Researcher: The target is acyl-CoA thioesterase from a Deltaproteobacteria bacterium: MSQSSLHRCEVELVVPFHDVDAMQVVWHGHYLKYFEIARALLFDQAGIDLYKYHAESGYLFPVVRTSIKHIHPLRYRDRFVCAARVAELRRKIVVDFEIRLAEGGTLCARGRTEQVAIRSHDFKLELAVPDYIRRAMGGGDDN

The starting minibinder is: GSYEVQYLLKEEDSQALLATETDENGEAVKKVFAKAEEFEGEFEAMVNIYDMIDGKAVLTYASEEPYELKKASEVKDLALKFLFS

Predicted structure:
């Protein structure tokens, strides 16, 4: 059995022109987009297609909290790695993120997102992450 | 109509909620998702608006830049302004 019971992934990205301001520095809101790309891969690796799950399961998973700690700015054309790791899957889907420059490994940012489950039909809050997701993203130990 | 607010998260420094407008029959006609979070000593809010069309929530507005607030709890008033706009 793998010692890693929580899912983790990494994605390498390049800062595009439209993400930077006139000083060629990434505006902080785009970090959420980078986190979302890595989180989508994290779900994909667990066999969960967020779009298909919404359409078939009747749930939505809005992000209700994001926190970001900015350490070193990302600049136009920087290559960076966004790592995502599942931190919790009980009442919320909690994912931790790190962004590092691809060359040299400089830590640029840390982040966390928290998602809740709501029913897509009436948007009512579910008190727990659906079991299917918990099993798929929790490493498969509870098949 | 009438309206209701459902908090998805309610903490001193971070709040996320759904505001729903209902018609005279109790059916949802419009929903606003809004969240506010602290950034650099101030609060930034993002807003999505959904129209209910044939029982489905259709996204009709998503903020591209944050709205500035003095505290997270002001996100409710912001959401209600969008709900009734």
């Amino acid at each position: 059995m793998s010692q890693s019971s929580l899912h983790r992934c990494e994605v390498e990205l390049v800062v595009p022109f439209h993400d930077v301001d006139a000083m060629q520095v990434v505006w902080h809101g785009h970090y959420l987009k980078y986190f979302e790309i890595a989180r989508a891969l994290l779900f994909d690796q667990a066999g969960i297609d967020l779009y298909k799950y919404h359409a078939e399961s009747g749930y939505l998973f809005p992000v209700v909290r994001t926190s970001i700690k900015h350490i070193h700015p990302l600049r136009y054309r920087d290559r960076f790695v966004c790592a995502a790791r599942v931190a919790e899957l009980r009442r919320k889907i909690v994912v931790d993120f790190e962004i590092r420059l691809a060359e040299g490994g400089t830590l640029c940012a840390r982040g966390r997102t928290e998602q809740v489950a709501i029913r897509s039909h009436d948007f009512k809050l579910e008190l727990a992450v659906p079991d299917y997701i918990r099993r798929a993203m929790g490493g498969g130990d509870d098949n | 109509g009438s309206y209701e607010v459902q908090y998805l998260l309610k903490e001193e420094d971070s709040q996320a909620l759904l505001a729903t407008e209902t018609d005279e029959n109790g059916e949802a006609v419009k929903k606003v998702f809004a969240k506010a979070e602290e950034f650099e000593g101030e609060f930034e809010a993002m807003v999505n608006i959904y129209d209910m069309i044939d029982g489905k929530a259709v996204l009709t507005y998503a903020s591209e830049e944050p709205y500035e607030l003095k505290k997270a709890s002001e996100v409710k008033d912001l959401a209600l302004k969008f709900l009734f706009s």

Modeller: Every structure here is a computed model, and every outcome a prediction rather than a measurement.

Researcher: What happens with binder edits S to D at position 14, F to Y at 39 and E to Y at 44?

Modeller: The mutant ranks lower than its parent, the starting design. Binder F39 and E44 originally meet target H28, but the mutant has no reliable pose, leaving the cause unclear.

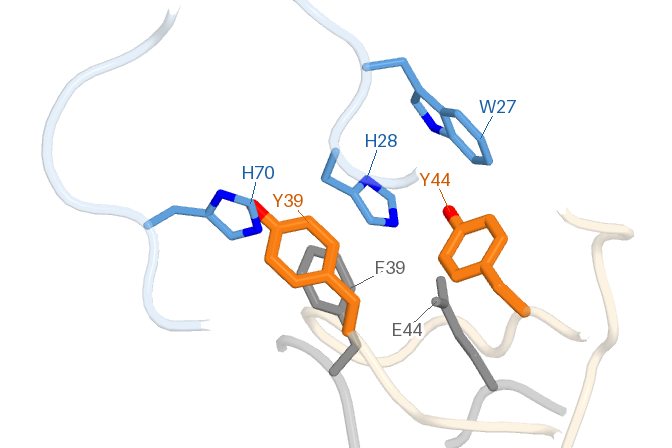
F to Y at 39 and E to Y at 44, old side chains gray and new orange, with target W27, H28 and H70 in blue. Throughout, dashed lines are the polar contacts of just the one model drawn; the text goes by what most predictions agree on, which may be fewer bonds.

Researcher: And Q to K at position 6, V to Q at 29 and E to Y at 44?

Modeller: Predicted affinity decreases. The parent's Q6 hydrogen-bonds to the target backbone at F123 and L125, and its E44 to target H28. What replaces those bonds is uncertain, as is the mutant's placement.

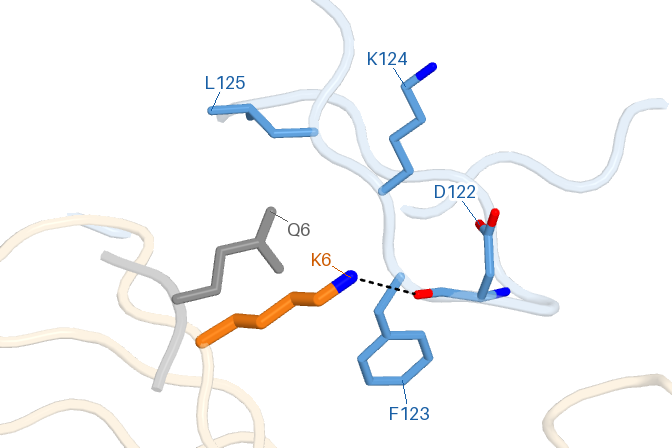
Q to K at 6, beside target F123, K124 and L125.

Researcher: What about Q to H at position 6, D to L at 13 and S to T at 14?

Modeller: These are predicted to be damaging. Leucine cannot keep binder D13's salt bridge to target R65, though without a trustworthy pose that explanation is tentative.

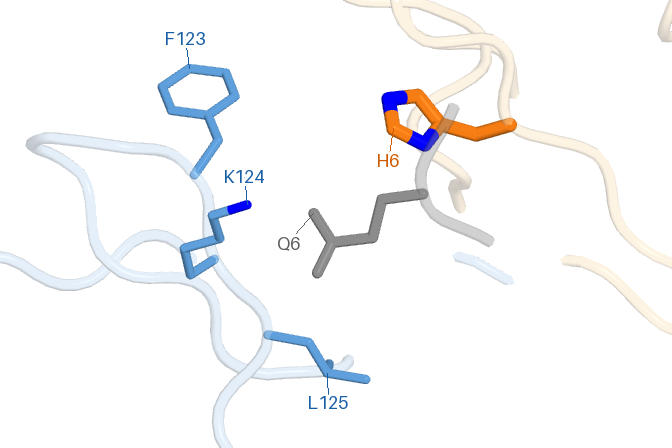
Q to H at 6, laid onto the parent's pose, with target F123, K124 and L125.

Researcher: K to A at position 31, K to F at 35 and E to Y at 37?

Modeller: This mutant ranks far higher and becomes the parent. Hydrogen bonds to the target backbone give way to packing: binder F35 lies along target V63 through T66, and Y37 meets target L32 and T66. Binder A31 still touches target F123. Covering this largely nonpolar surface probably helps, but no single edit can be credited.

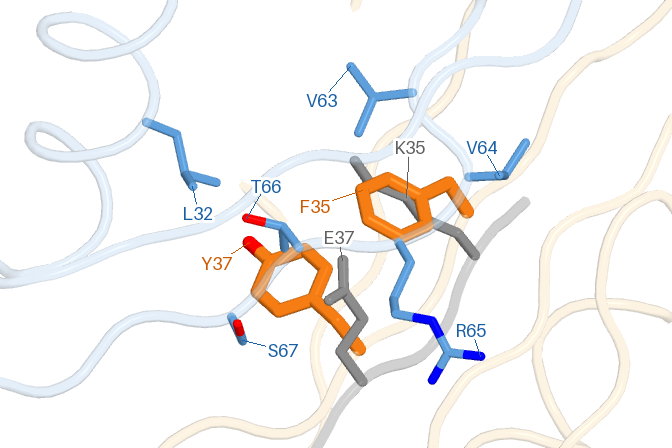
K to F at 35 and E to Y at 37, with target L32 and V63 through S67.

Researcher: How about L to V at position 18?

Modeller: Predicted affinity increases, so V18 carries forward. Leucine rested on target I118 and F123; valine only grazes F123, while binder F33 gains contact with target L60, I118 and F123. The smaller side chain may let that ring settle in.

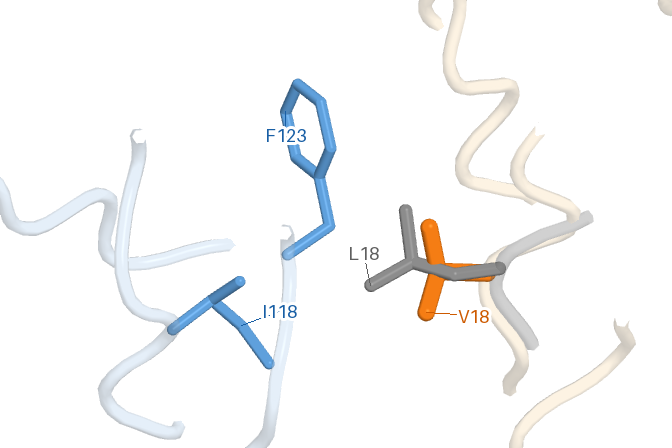
L to V at 18, with target I118 and F123.

Researcher: Then V to E at position 18, A to G at 57 and P to A at 66?

Modeller: That is far inferior by the score. The parent's A57 contacts target H54 and F123, and its P66 lies against target W27. Trimming both and putting a charge near F123 could be costly, but no dependable pose emerges.

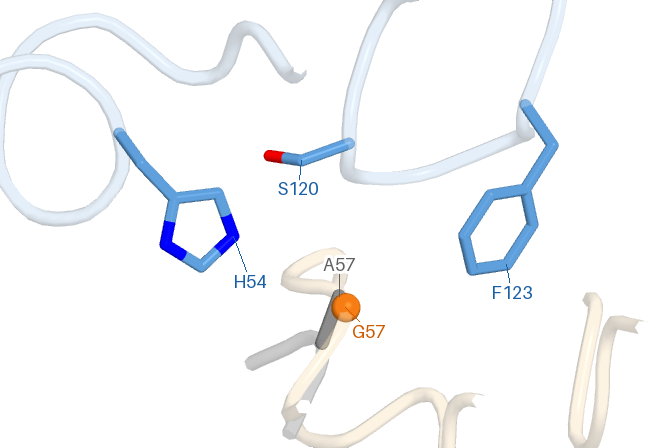
A to G at 57, laid onto the parent's pose, with target H54, S120 and F123.

Researcher: What does T to N at position 20 do?

Modeller: It is predicted to be tolerated. Asparagine makes fuller contact with target F123 than threonine does, without evident benefit, so the parent stays.

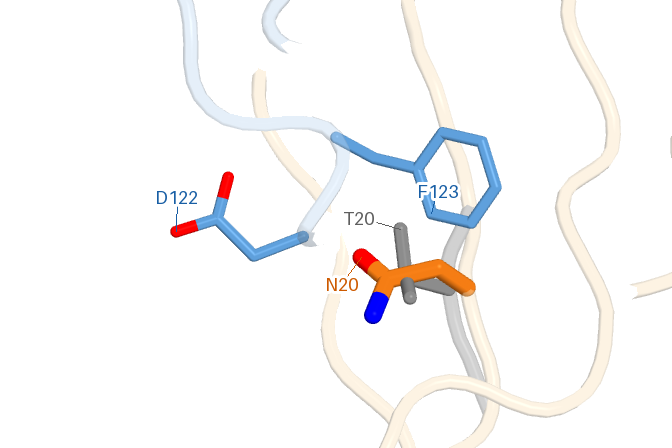
T to N at 20, with target D122 and F123.

Researcher: Q to D at position 6, V to A at 18 and E to R at 65?

Modeller: The rank is about the same, and none is kept. Binder D6 trades backbone hydrogen bonds for a salt bridge to target K124, binder R65 reaches target W27, and position 18 still just brushes target F123.

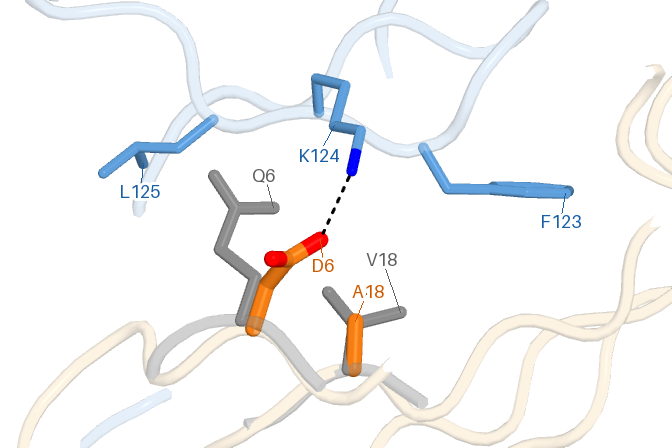
Q to D at 6 and V to A at 18, with target F123, K124 and L125.

Researcher: And Y to E at position 37, F to N at 39 and E to K at 65?

Modeller: Predicted affinity decreases. Binder E37 and N39 hydrogen-bond to target T66 and H28, respectively, which apparently fails to replace the aromatic packing on target T66, H28 and H70. Binder K65 makes no lasting contact.

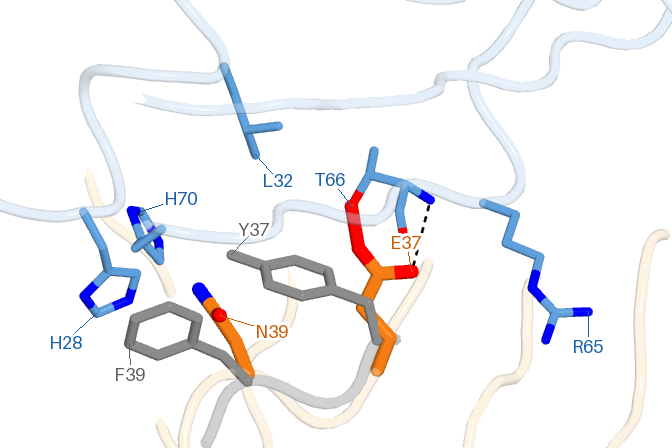
Y to E at 37 and F to N at 39, with target H28, T66 and H70.

Researcher: What about L to I at position 8, L to E at 9 and A to S at 16?

Modeller: The mutant ranks lower. Position 8 loses target I118 and L125, and position 9 loses target V64. Binder E9 gains a salt bridge to target R65 as binder E11 loses its own. The lost hydrophobic contact probably outweighs serine's new hydrogen bond to the V64 backbone.

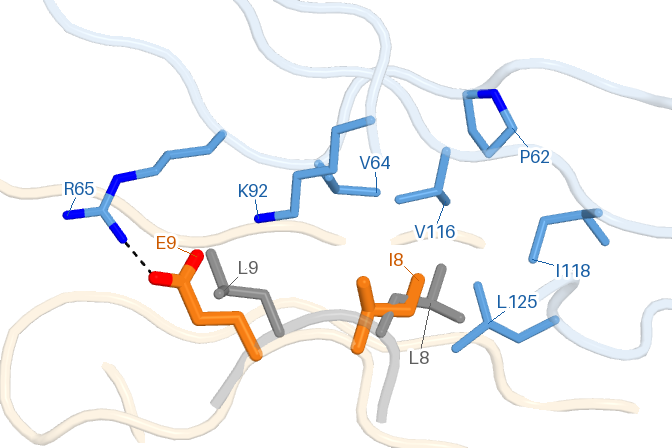
L to I at 8 and L to E at 9, with target V64, R65, I118 and L125.

Researcher: S to M at position 14, F to N at 35 and M to N at 52?

Modeller: Together they are predicted to be severely damaging. Binder M14 gains packing against target R65, but the asparagines give up most contact with target V63, V64, T66 and F123, and binder Y37 leaves T66. Uncovering both patches at once may explain the drop.

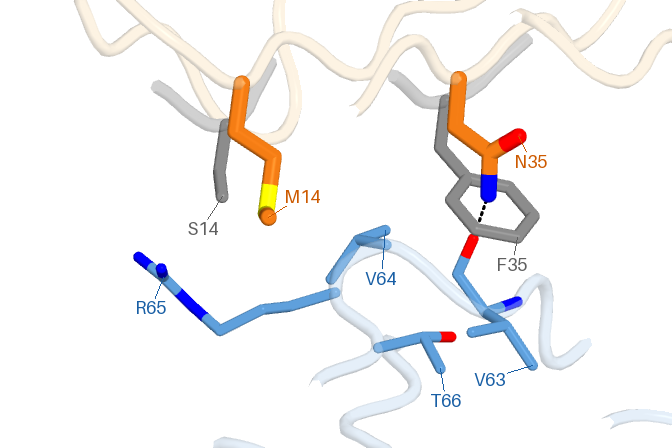
F to N at 35 and S to M at 14, with target V63 through T66.

Researcher: How about Q to N at position 6, F to L at 35 and E to D at 44?

Modeller: Predicted affinity hardly moves, so the parent stays. Binder N6 loses the backbone bonds, but leucine still covers target V63 and V64, and aspartate preserves the hydrogen bond to target H28.

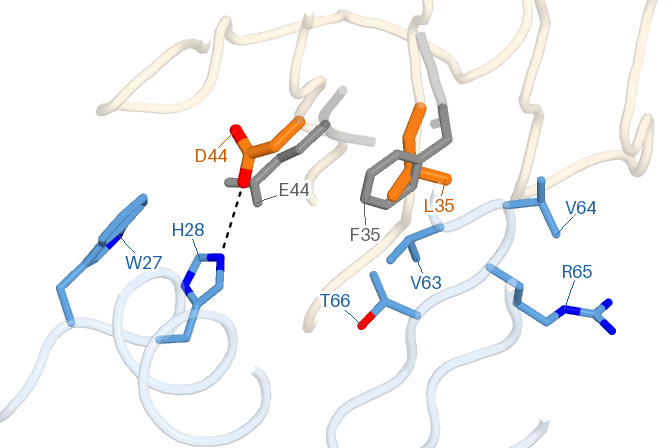
F to L at 35 and E to D at 44, with target H28, V63 and V64.

Researcher: A to Y at position 16, Y to S at 37 and M to Y at 52?

Modeller: This ranks far lower. The parent's residues sit against target V64, T66 and F123, respectively. The new tyrosines might crowd those sites while serine removes packing, but the pose is too uncertain to tell.

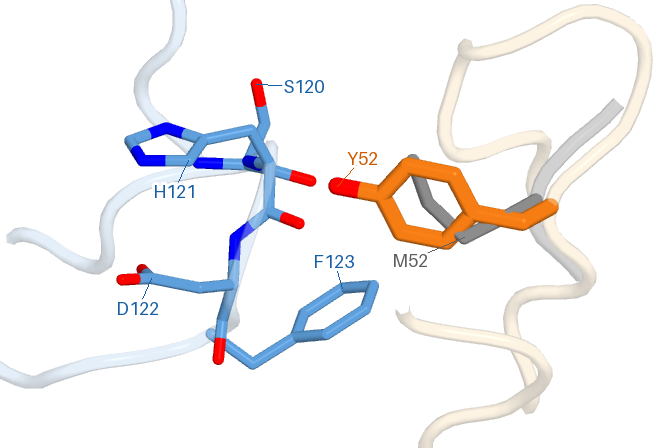
M to Y at 52, laid onto the parent's pose, with target S120 through F123.

Researcher: And E to K at position 21, F to N at 39 and E to Y at 44?

Modeller: The mutant is superior by the score and becomes the parent. Binder Y44 packs against target H28 where glutamate made a hydrogen bond, and binder Y37 now bonds to that histidine. Binder N39 also touches H28 and hydrogen-bonds to target H70, while binder K21 has no steady partner. Both N39 and Y44 appear in earlier, lower-ranking mutants, so their value seems to depend on their neighbours, perhaps Y37.

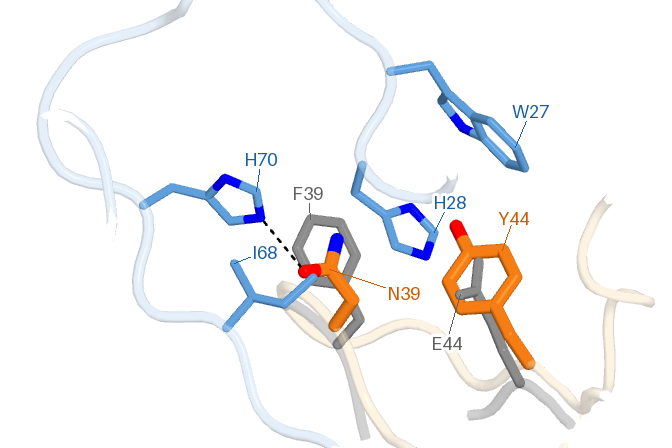
F to N at 39 and E to Y at 44, with target H28 and H70.

Researcher: L to F at position 8, L to I at 9 and A to G at 31?

Modeller: These are predicted to be damaging. Positions 8 and 9 lose their hold on target V64, R65, I118 and L125, glycine scarcely reaches target F123, and binder Q6 loses its backbone bonds. Shape apparently matters here as well as hydrophobicity.

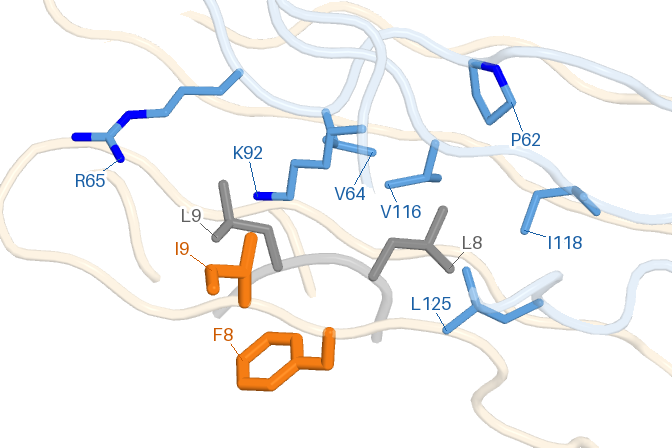
L to F at 8 and L to I at 9, with target V64, R65, I118 and L125.

Researcher: What does Y to N at position 50 do?

Modeller: It ranks about level and is not kept. Asparagine retains target F123 but loses L60, perhaps affordable because the parent's F33 also covers it.

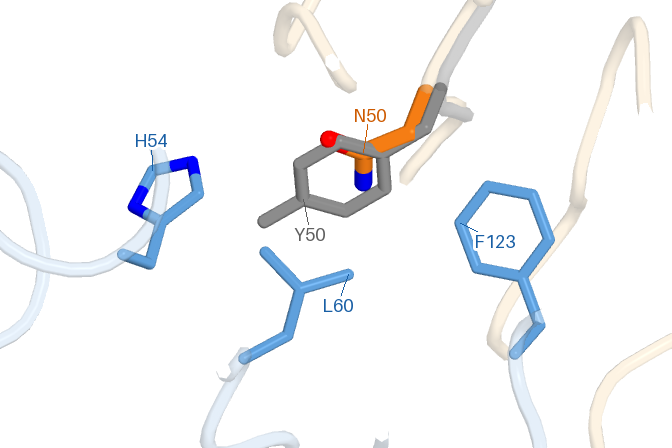
Y to N at 50, with target H54, L60 and F123.

Researcher: T to K at position 20, F to S at 35 and G to Q at 55?

Modeller: They are predicted to be tolerated, without displacing the parent. Binder S35 touches only target V64, so a ring is not essential here. Binder K20 bonds to the target backbone at D122 and F123, possibly offsetting the lost bonds of binder Q6 and the lost salt bridge from binder E4 to target K124.

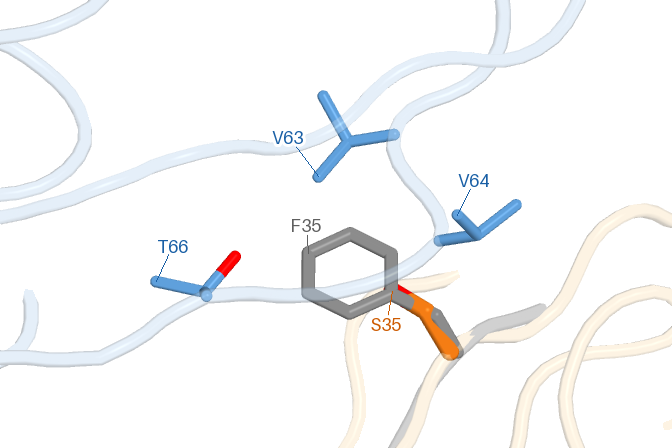
F to S at 35, with target V63, V64 and T66.

Researcher: And Q to Y at position 6?

Modeller: Predicted affinity is essentially unchanged, and Q6 stays. Tyrosine leans on target L125, which may compensate for the missing backbone hydrogen bonds.

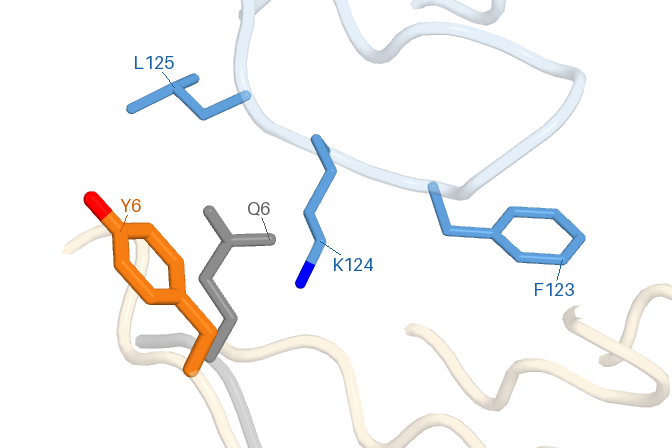
Q to Y at 6, with target F123, K124 and L125.

Researcher: Which design is best overall?

Modeller: The current parent, carrying V18, K21, A31, F35, Y37, N39 and Y44, ranks far higher than the start and has a confidently predicted interface: GSYEVQYLLKEEDSQALVATKTDENGEAVKAVFAFAYENEGEFYAMVNIYDMIDGKAVLTYASEEPYELKKASEVKDLALKFLFS

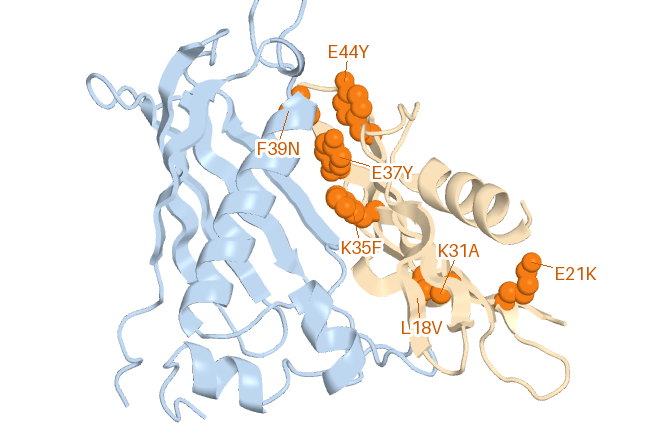
The final complex, target pale blue and binder pale orange, with side chains that differ from the start as orange spheres.

Researcher: What does this target want from a binder?

Modeller: The predictions favor well-fitted hydrophobic cover of its strands and nearby loops. Binder L8 and L9 cover target V64 and its surroundings, while binder F33 and M52 meet target F123. Valine suits position 18 better than leucine, the only gain isolated to one edit. Phenylalanine at 35 spans target V63, V64 and T66, though leucine and serine are tolerated in some combinations.

Around target H28 and H70, the predictions favor aromatic packing combined with hydrogen bonds, from binder Y37, N39 and Y44 together. Acidic binder residues E4 and E11 pair with target K124 and R65, and binder positions 6, 20 and 50 allow some variety.

Judging from combined edits, avoid reshaping the leucines at 8 and 9, removing the ring at 37, replacing the binder's A16 or M52, or putting a charge at 18 while trimming 57 and 66.